# Designing a binder for an acidic strand surface on Immunity protein 50

How does a small protein grip a surface that is both greasy and negatively charged? This site on Immunity protein 50, from Actinomycetes, sets exposed hydrophobic side chains and open backbone among many carboxylates. A binder has to cover the greasy parts while compensating polar groups for the water they lose.

Every structure and outcome here is a computed prediction, untested by experiment.

Target sequence: MTKNYPEFPDLTDVYLEDSYVLGISETPGTVVFSLDLVLTPGHPRYQTPPPDEQYCYAKAELVFAEVTGVRWPRRSDLTFTDATGEVDLGNIDTMVYRNDHYELTGDWGEVHIYTTQPPRLTFG

Starting 82-residue minibinder: MKKYLEIKTPKNSFILEVESEEEAEIVIEALKKGKSVLVKGKSKKYLYVLYLDENGNLVVKKYKLKDDEEALKNLPADAVKV

The predicted pose of the binder on its target:
Amino acid sequence: MTKNYPEFPDLTDVYLEDSYVLGISETPGTVVFSLDLVLTPGHPRYQTPPPDEQYCYAKAELVFAEVTGVRWPRRSDLTFTDATGEVDLGNIDTMVYRNDHYELTGDWGEVHIYTTQPPRLTFG
Amino acid sequence: MKKYLEIKTPKNSFILEVESEEEAEIVIEALKKGKSVLVKGKSKKYLYVLYLDENGNLVVKKYKLKDDEEALKNLPADAVKV
Repeated sequence: MTKNYPEFPDLTDVYLEDSYVLGISETPGTVVFSLDLVLTPGHPRYQTPPPDEQYCYAKAELVFAEVTGVRWPRRSDLTFTDATGEVDLGNIDTMVYRNDHYELTGDWGEVHIYTTQPPRLTFG
Repeated sequence: MKKYLEIKTPKNSFILEVESEEEAEIVIEALKKGKSVLVKGKSKKYLYVLYLDENGNLVVKKYKLKDDEEALKNLPADAVKV
């Protein structure tokens, strides 16, 4: 069973591929991606983007709970600096759920997060 | 079919989408010569400026395409544009 990220209720009205990862943290049972998250117009928190931005961005945490295992097939310490001097780790280029784990990829690497819980967003 | 170049250094690695093997060779040769490289990546959504720091680690600056003038403004004169 494979699910693409928009099939999860919390992620239906976001666009991860152009969202920025600001940090990735692991604590027992939990993995958190700190994001500058792109919201699409259907999202309850959506607001018209500022004139100098393509998207509506909101600070958010993407939370995976009740995690029983984490694997990193590859990982990079690379950081990026944008035109305004802000630093990020890149985007979430892919996110899929496969049977018993999530597979996420980006410039920061590839992580497999084992849990049966759906991903949750919390806003800052 | 997309093609990829992996740039691996002691501290980090970066996978760059390239349009051809020739493009990949140009990037690698420029980095080996200590030059900065300007290249489009990720389905042409971003411009990257790549260079190796004094410790041989890869530095990547990422610009949205709308920010191309800012990327060019700070580019060294001897940089390689791909």

At the outset, binder strands 2 and 5 lie against target L78 and F80, while binder lysines reach for the surrounding acids. Each mutant is made from, and compared with, the best binder so far, called the reference.

## The contact strands and a neighbouring loop

Q: Binder S13, in strand 2, hydrogen-bonds through its backbone to target S76. Binder K62, in strand 5, touches target Y20 and F80, pairs backbones with T81 and forms a salt bridge with D88. What do S13→T and K62→H together do to predicted affinity?

A: They raise it greatly, and this mutant becomes the reference. T13 keeps the backbone bond. H62 keeps target F80 and T81, trades Y20 for D82 and hydrogen-bonds to D88. Binder Y48 and E70 lose touch with target F80 and A83, respectively. Threonine may steady the strand and histidine may fit more snugly, but their effects cannot be separated.

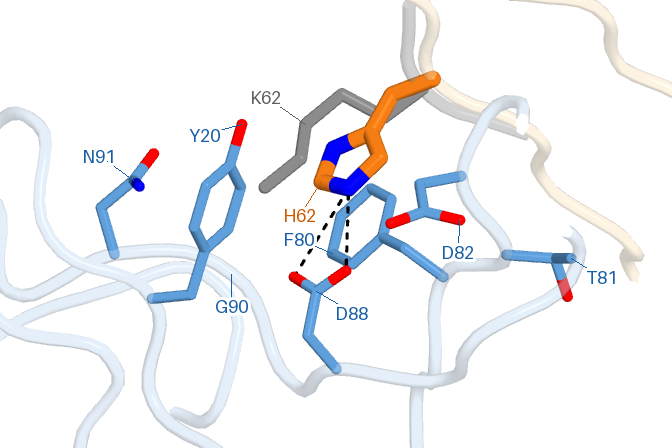
K62→H near target Y20, F80, T81, D82 and D88, with the old side chain gray, the new one orange and target residues blue. The close-ups each come from a single predicted structure, whose polar contacts are dashed; the text follows the consensus of the predictions, so the two can differ.

Q: Binder S43, in a loop, has no lasting target contact. Is S43→A deleterious to predicted binding?

A: Yes, strongly. Alanine makes no lasting contact either, so the contacts do not explain the loss.

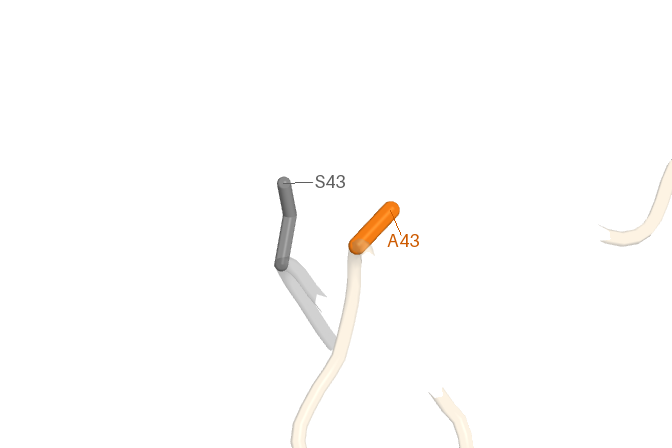
S43→A, with no target residue close enough to draw.

Q: Binder F14, in strand 2, rests against target L78 and F80. True or false: F14→L is predicted to favor binding.

A: False; it is expected to disfavor binding sharply. The binder can no longer be placed reliably. Leucine may be too small to cover this hydrophobic patch.

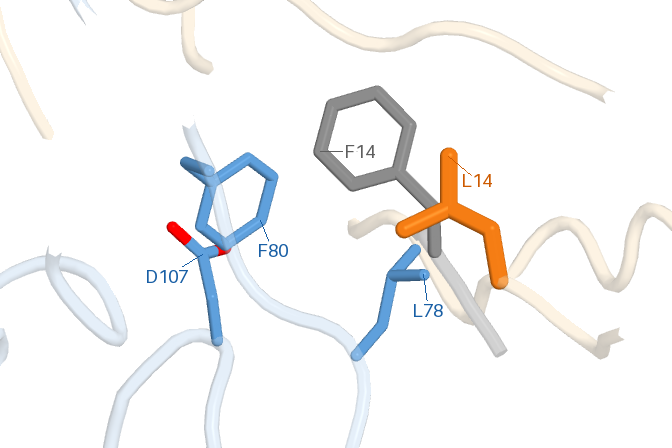
F14→L near target L78, F80 and D107.

Q: Binder K61, in strand 5, only grazes target T81. Up, down or flat: predicted binding after K61→V?

A: Far down. Valine does settle against target T81, so an added contact is no guarantee of improvement. Losing a positive charge near an acidic target may be the cost.

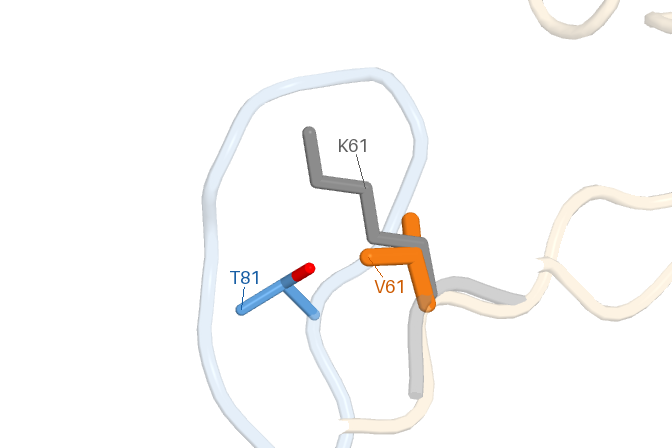
K61→V beside target T81.

Q: Binder S36, in a loop, makes no sustained contact, and the reference's K61 still brushes target T81. What does combining S36→T with K61→V do to modelled affinity?

A: It lowers it. T36 makes no sustained contact either, and V61 again leans on target T81. The drop is milder than with K61→V alone, so S36→T may compensate indirectly, but neither mutation is kept.

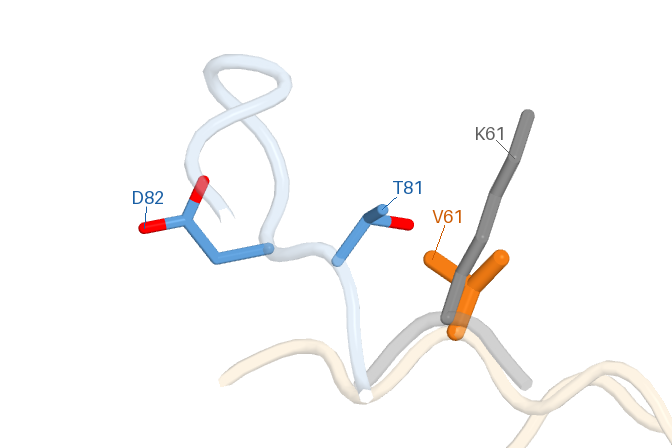
K61→V near target T81 and D82.

## The flanks of the site and helix 1

Q: Binder N12, in strand 2, touches target L78. Binder K64, in a loop, lies on target Y20 and pairs with the charge of E53. Are N12→Q and K64→P together deleterious to computed binding?

A: Yes, severely, and no dependable bound arrangement emerges. Proline removes a charge and restricts the backbone, which could be responsible, though this mutant alone cannot assign blame.

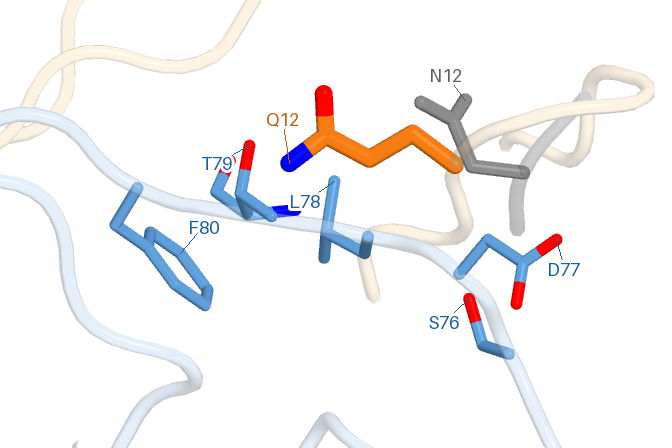
N12→Q, overlaid on the reference pose, near target S76, D77, L78, T79 and F80.

Q: Binder E23, in helix 1, has no persistent partner on the target. True or false: E23→N should favor binding in the prediction.

A: False; predicted binding is much worse, and the binder's position becomes uncertain. Contacts offer no explanation, although asparagine generally suits helices less well than glutamate.

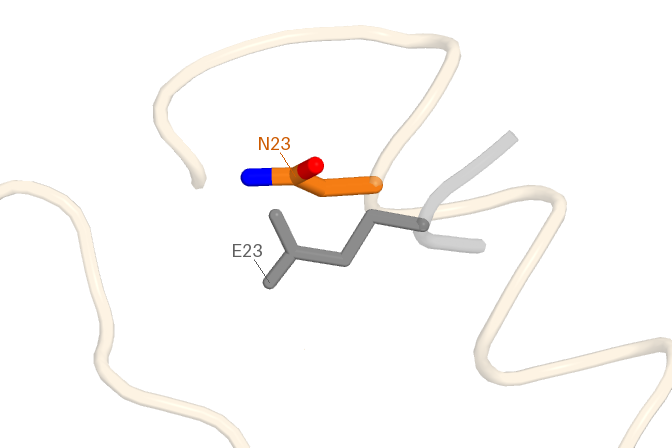
E23→N, with no target residue within drawing range.

Q: Binder N12 sits against target L78. Does modelled binding go up, down or stay flat after N12→F?

A: Down, steeply, with no trustworthy placement. A ring beside leucine sounds attractive, but this position may need something slimmer and more polar.

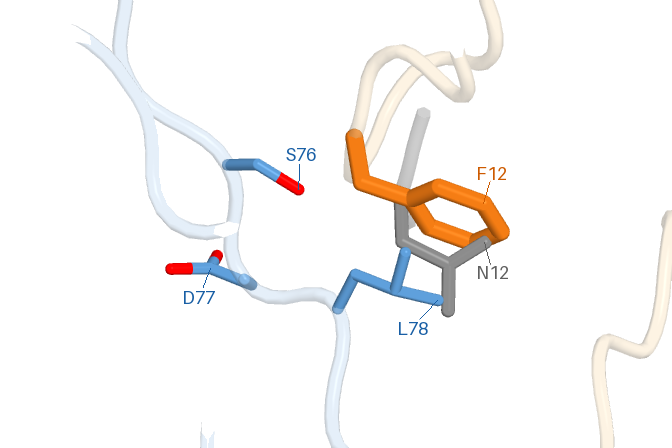
N12→F near target S76, D77 and L78.

Q: Binder D67, in a loop, touches target A83. What does D67→N do to predicted affinity?

A: It lowers it greatly, leaving the complex poorly defined. Removing a negative charge might seem helpful here, and the contact does not explain why it hurts. Perhaps aspartate helps shape the binder's own loop.

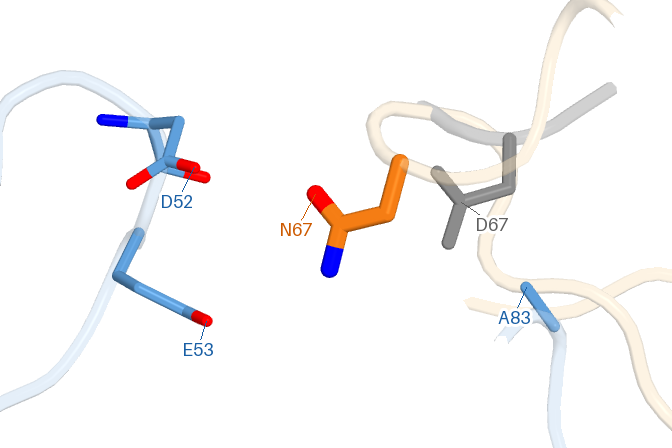
D67→N, overlaid on the reference pose, near target D52, E53 and A83.

Q: Binder K64 meets target Y20 and forms a salt bridge with E53. Is K64→F expected to harm binding?

A: Yes, badly, and the bound geometry is unresolved. Phenylalanine could in principle stack on tyrosine, but like proline it cannot supply the charge that probably matters here.

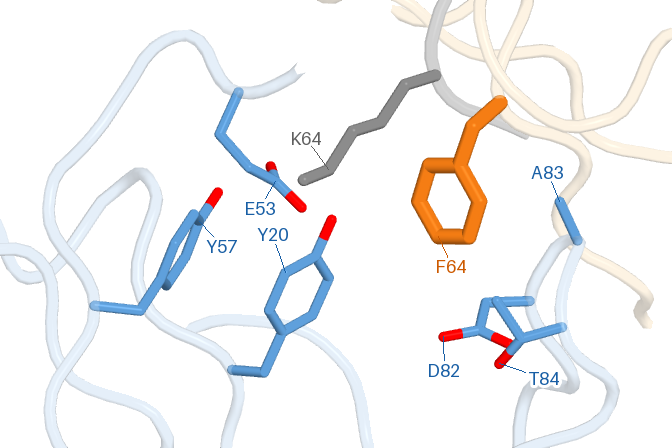
K64→F, overlaid on the reference pose, near target Y20, E53 and Y57.

## Along strands 2 and 5

Q: Binder T13 bonds through its backbone to target S76. True or false: T13→N would favor computed binding.

A: False; it disfavors it heavily, and no reliable docking remains. Asparagine offers the same backbone groups, so its weaker preference for strands is a plausible cause.

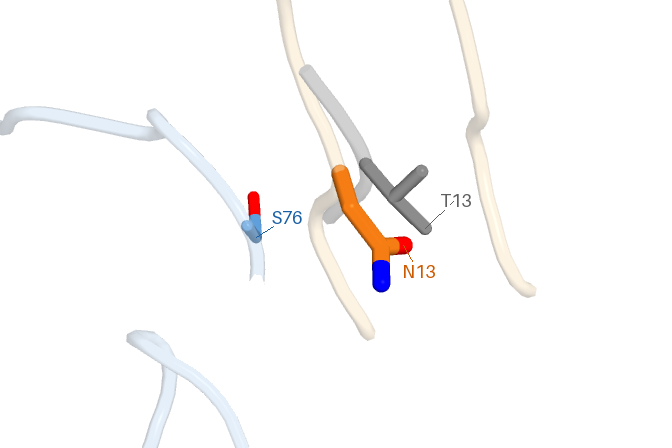
T13→N, overlaid on the reference pose, beside target S76.

Q: Binder Y63, in strand 5, rests on target A83. Up, down or flat: expected binding after Y63→V?

A: Far down, with the binder's placement in doubt. Valine suits strands, but may be too short to replace the ring's packing against the target or within the binder.

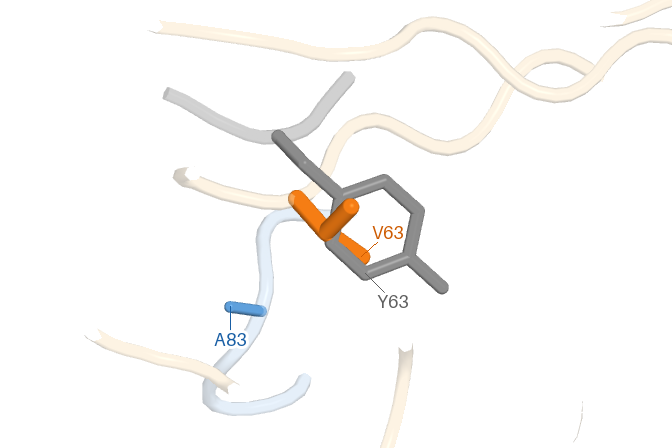
Y63→V, overlaid on the reference pose, beside target A83.

Q: Binder F14 covers target L78 and F80. What does F14→Y do to modelled affinity?

A: It lowers it sharply, and no convincing complex forms. The added hydroxyl may be costly to bury. Together with the leucine result, this suggests a need for a large, wholly nonpolar side chain.

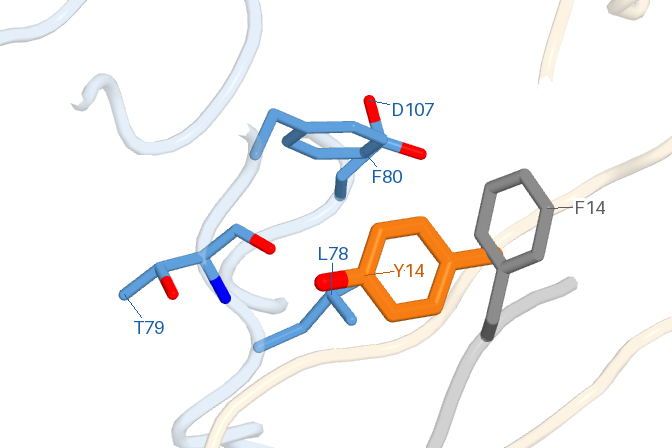
F14→Y, overlaid on the reference pose, near target L78, T79, F80 and D107.

Q: Binder N12 contacts target L78. Is N12→Q on its own deleterious to predicted binding?

A: No, it is advantageous, and this mutant becomes the reference. Q12 still touches target L78, while binder K11 now lies against target D77 and forms a backbone-to-backbone hydrogen bond with it. The longer amide may let the strand pairing extend. This also points to K64→P as the likely problem in the earlier double mutant.

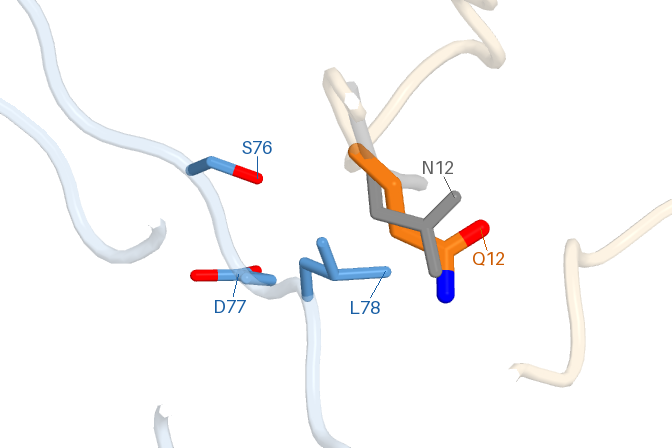
N12→Q near target S76, D77 and L78.

Q: Binder H62 nestles against target F80 and D82, pairs backbones with T81 and hydrogen-bonds to D88. True or false: H62→D is predicted to favor binding.

A: False; predicted binding is far worse, with no secure placement. Target D82 and D88 probably repel aspartate, whereas both lysine and histidine can donate hydrogen bonds to acids.

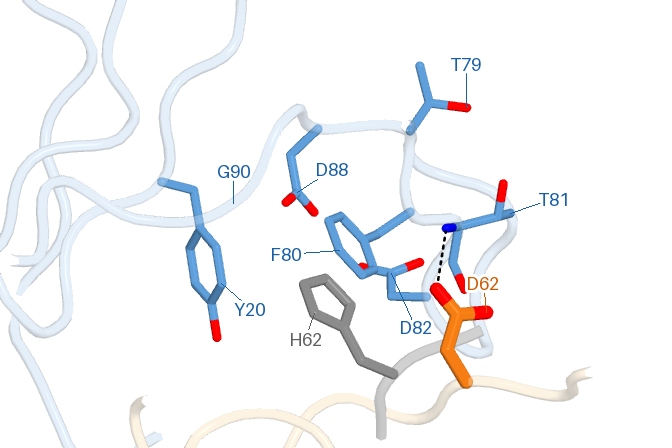
H62→D near target F80, T81, D82 and D88.

Q: Binder Q12 lies against target L78. Up, down or flat: computed binding after Q12→I?

A: Down by a wide margin, and the interface becomes uncertain. As with phenylalanine, a hydrophobic replacement fares poorly, suggesting that a polar amide matters here.

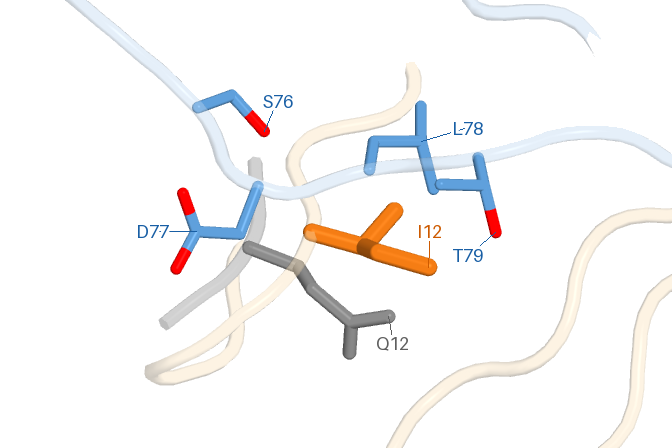
Q12→I, overlaid on the reference pose, near target S76, D77, L78 and T79.

## Loops facing the target's aspartates

Q: In the current reference, binder K44 hydrogen-bonds to target N91 and forms salt bridges with D93 and D107. What does K44→H do to predicted affinity?

A: It lowers it greatly, leaving no dependable binding geometry. Histidine is shorter and mostly neutral, so it probably cannot bridge those acids.

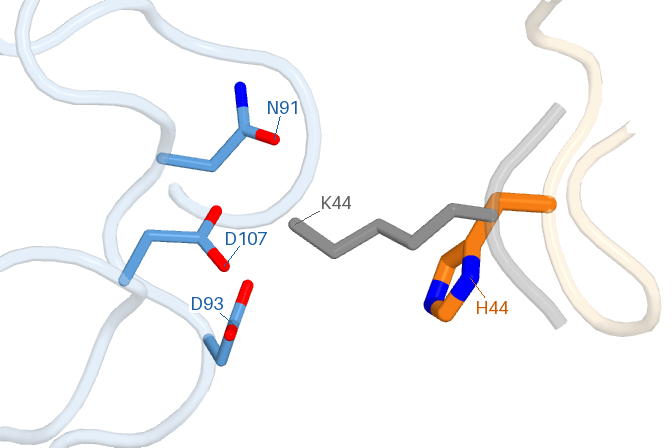
K44→H, overlaid on the reference pose, near target N91, D93 and D107.

Q: Binder K11 touches target D77 and pairs with its backbone. Is K11→E deleterious to modelled binding?

A: Yes, very much so, and the binder has no well-defined position. Glutamate could make the same backbone bond, but repulsion from target D77 likely works against it.

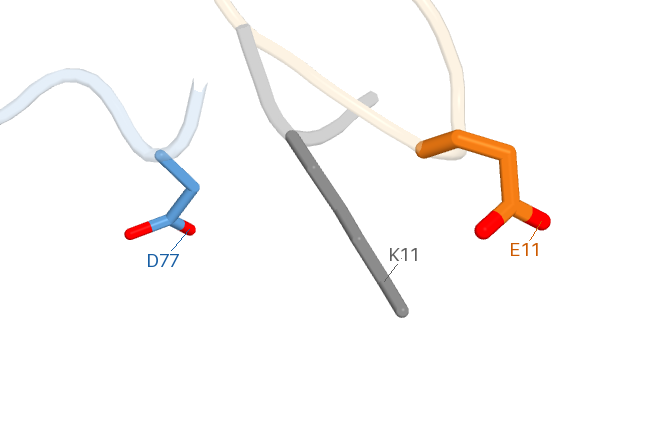
K11→E beside target D77.

## The whole interface

The best design carries N12→Q, S13→T and K62→H, and is predicted to bind far better than the start, with a confidently modelled interface.

Final sequence: MKKYLEIKTPKQTFILEVESEEEAEIVIEALKKGKSVLVKGKSKKYLYVLYLDENGNLVVKHYKLKDDEEALKNLPADAVKV

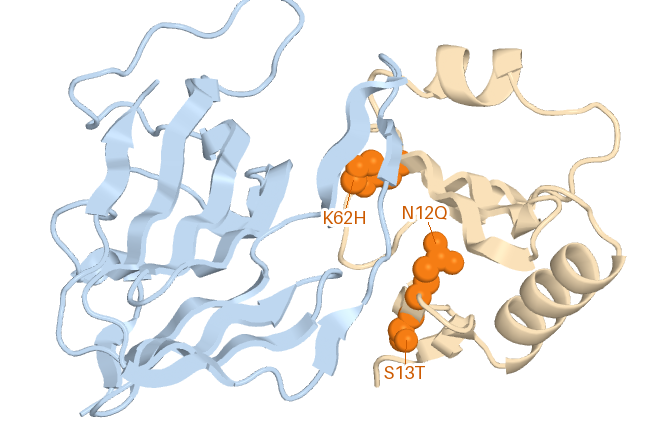
The final complex, with the target pale blue, the binder pale orange and side chains that differ from the start as orange spheres.

The predictions favor a binder that meets the target's backbone with its own: binder K11 pairs with target D77, and binder V60 and H62 with target T81. Between these anchors, binder F14 covers target L78 and F80, and neither leucine nor tyrosine replaces it. Binder position 12 does best with glutamine, 13 accommodates strand-friendly threonine, and 63 prefers tyrosine to valine. Position 62 appears to want a hydrogen-bond donor for target D88, although histidine's gain is seen only together with S13→T.

Around that core, the predictions favor lysines facing acids: binder K11 by target D77, binder K44 by target D93 and D107, and binder K64 by target E53. They argue against acids at binder positions 11 and 62, hydrophobic residues at 12, and giving up those lysines. They also favor keeping binder E23, S43, K61 and D67, where the substitutions tried are costly despite little or no contact with the target.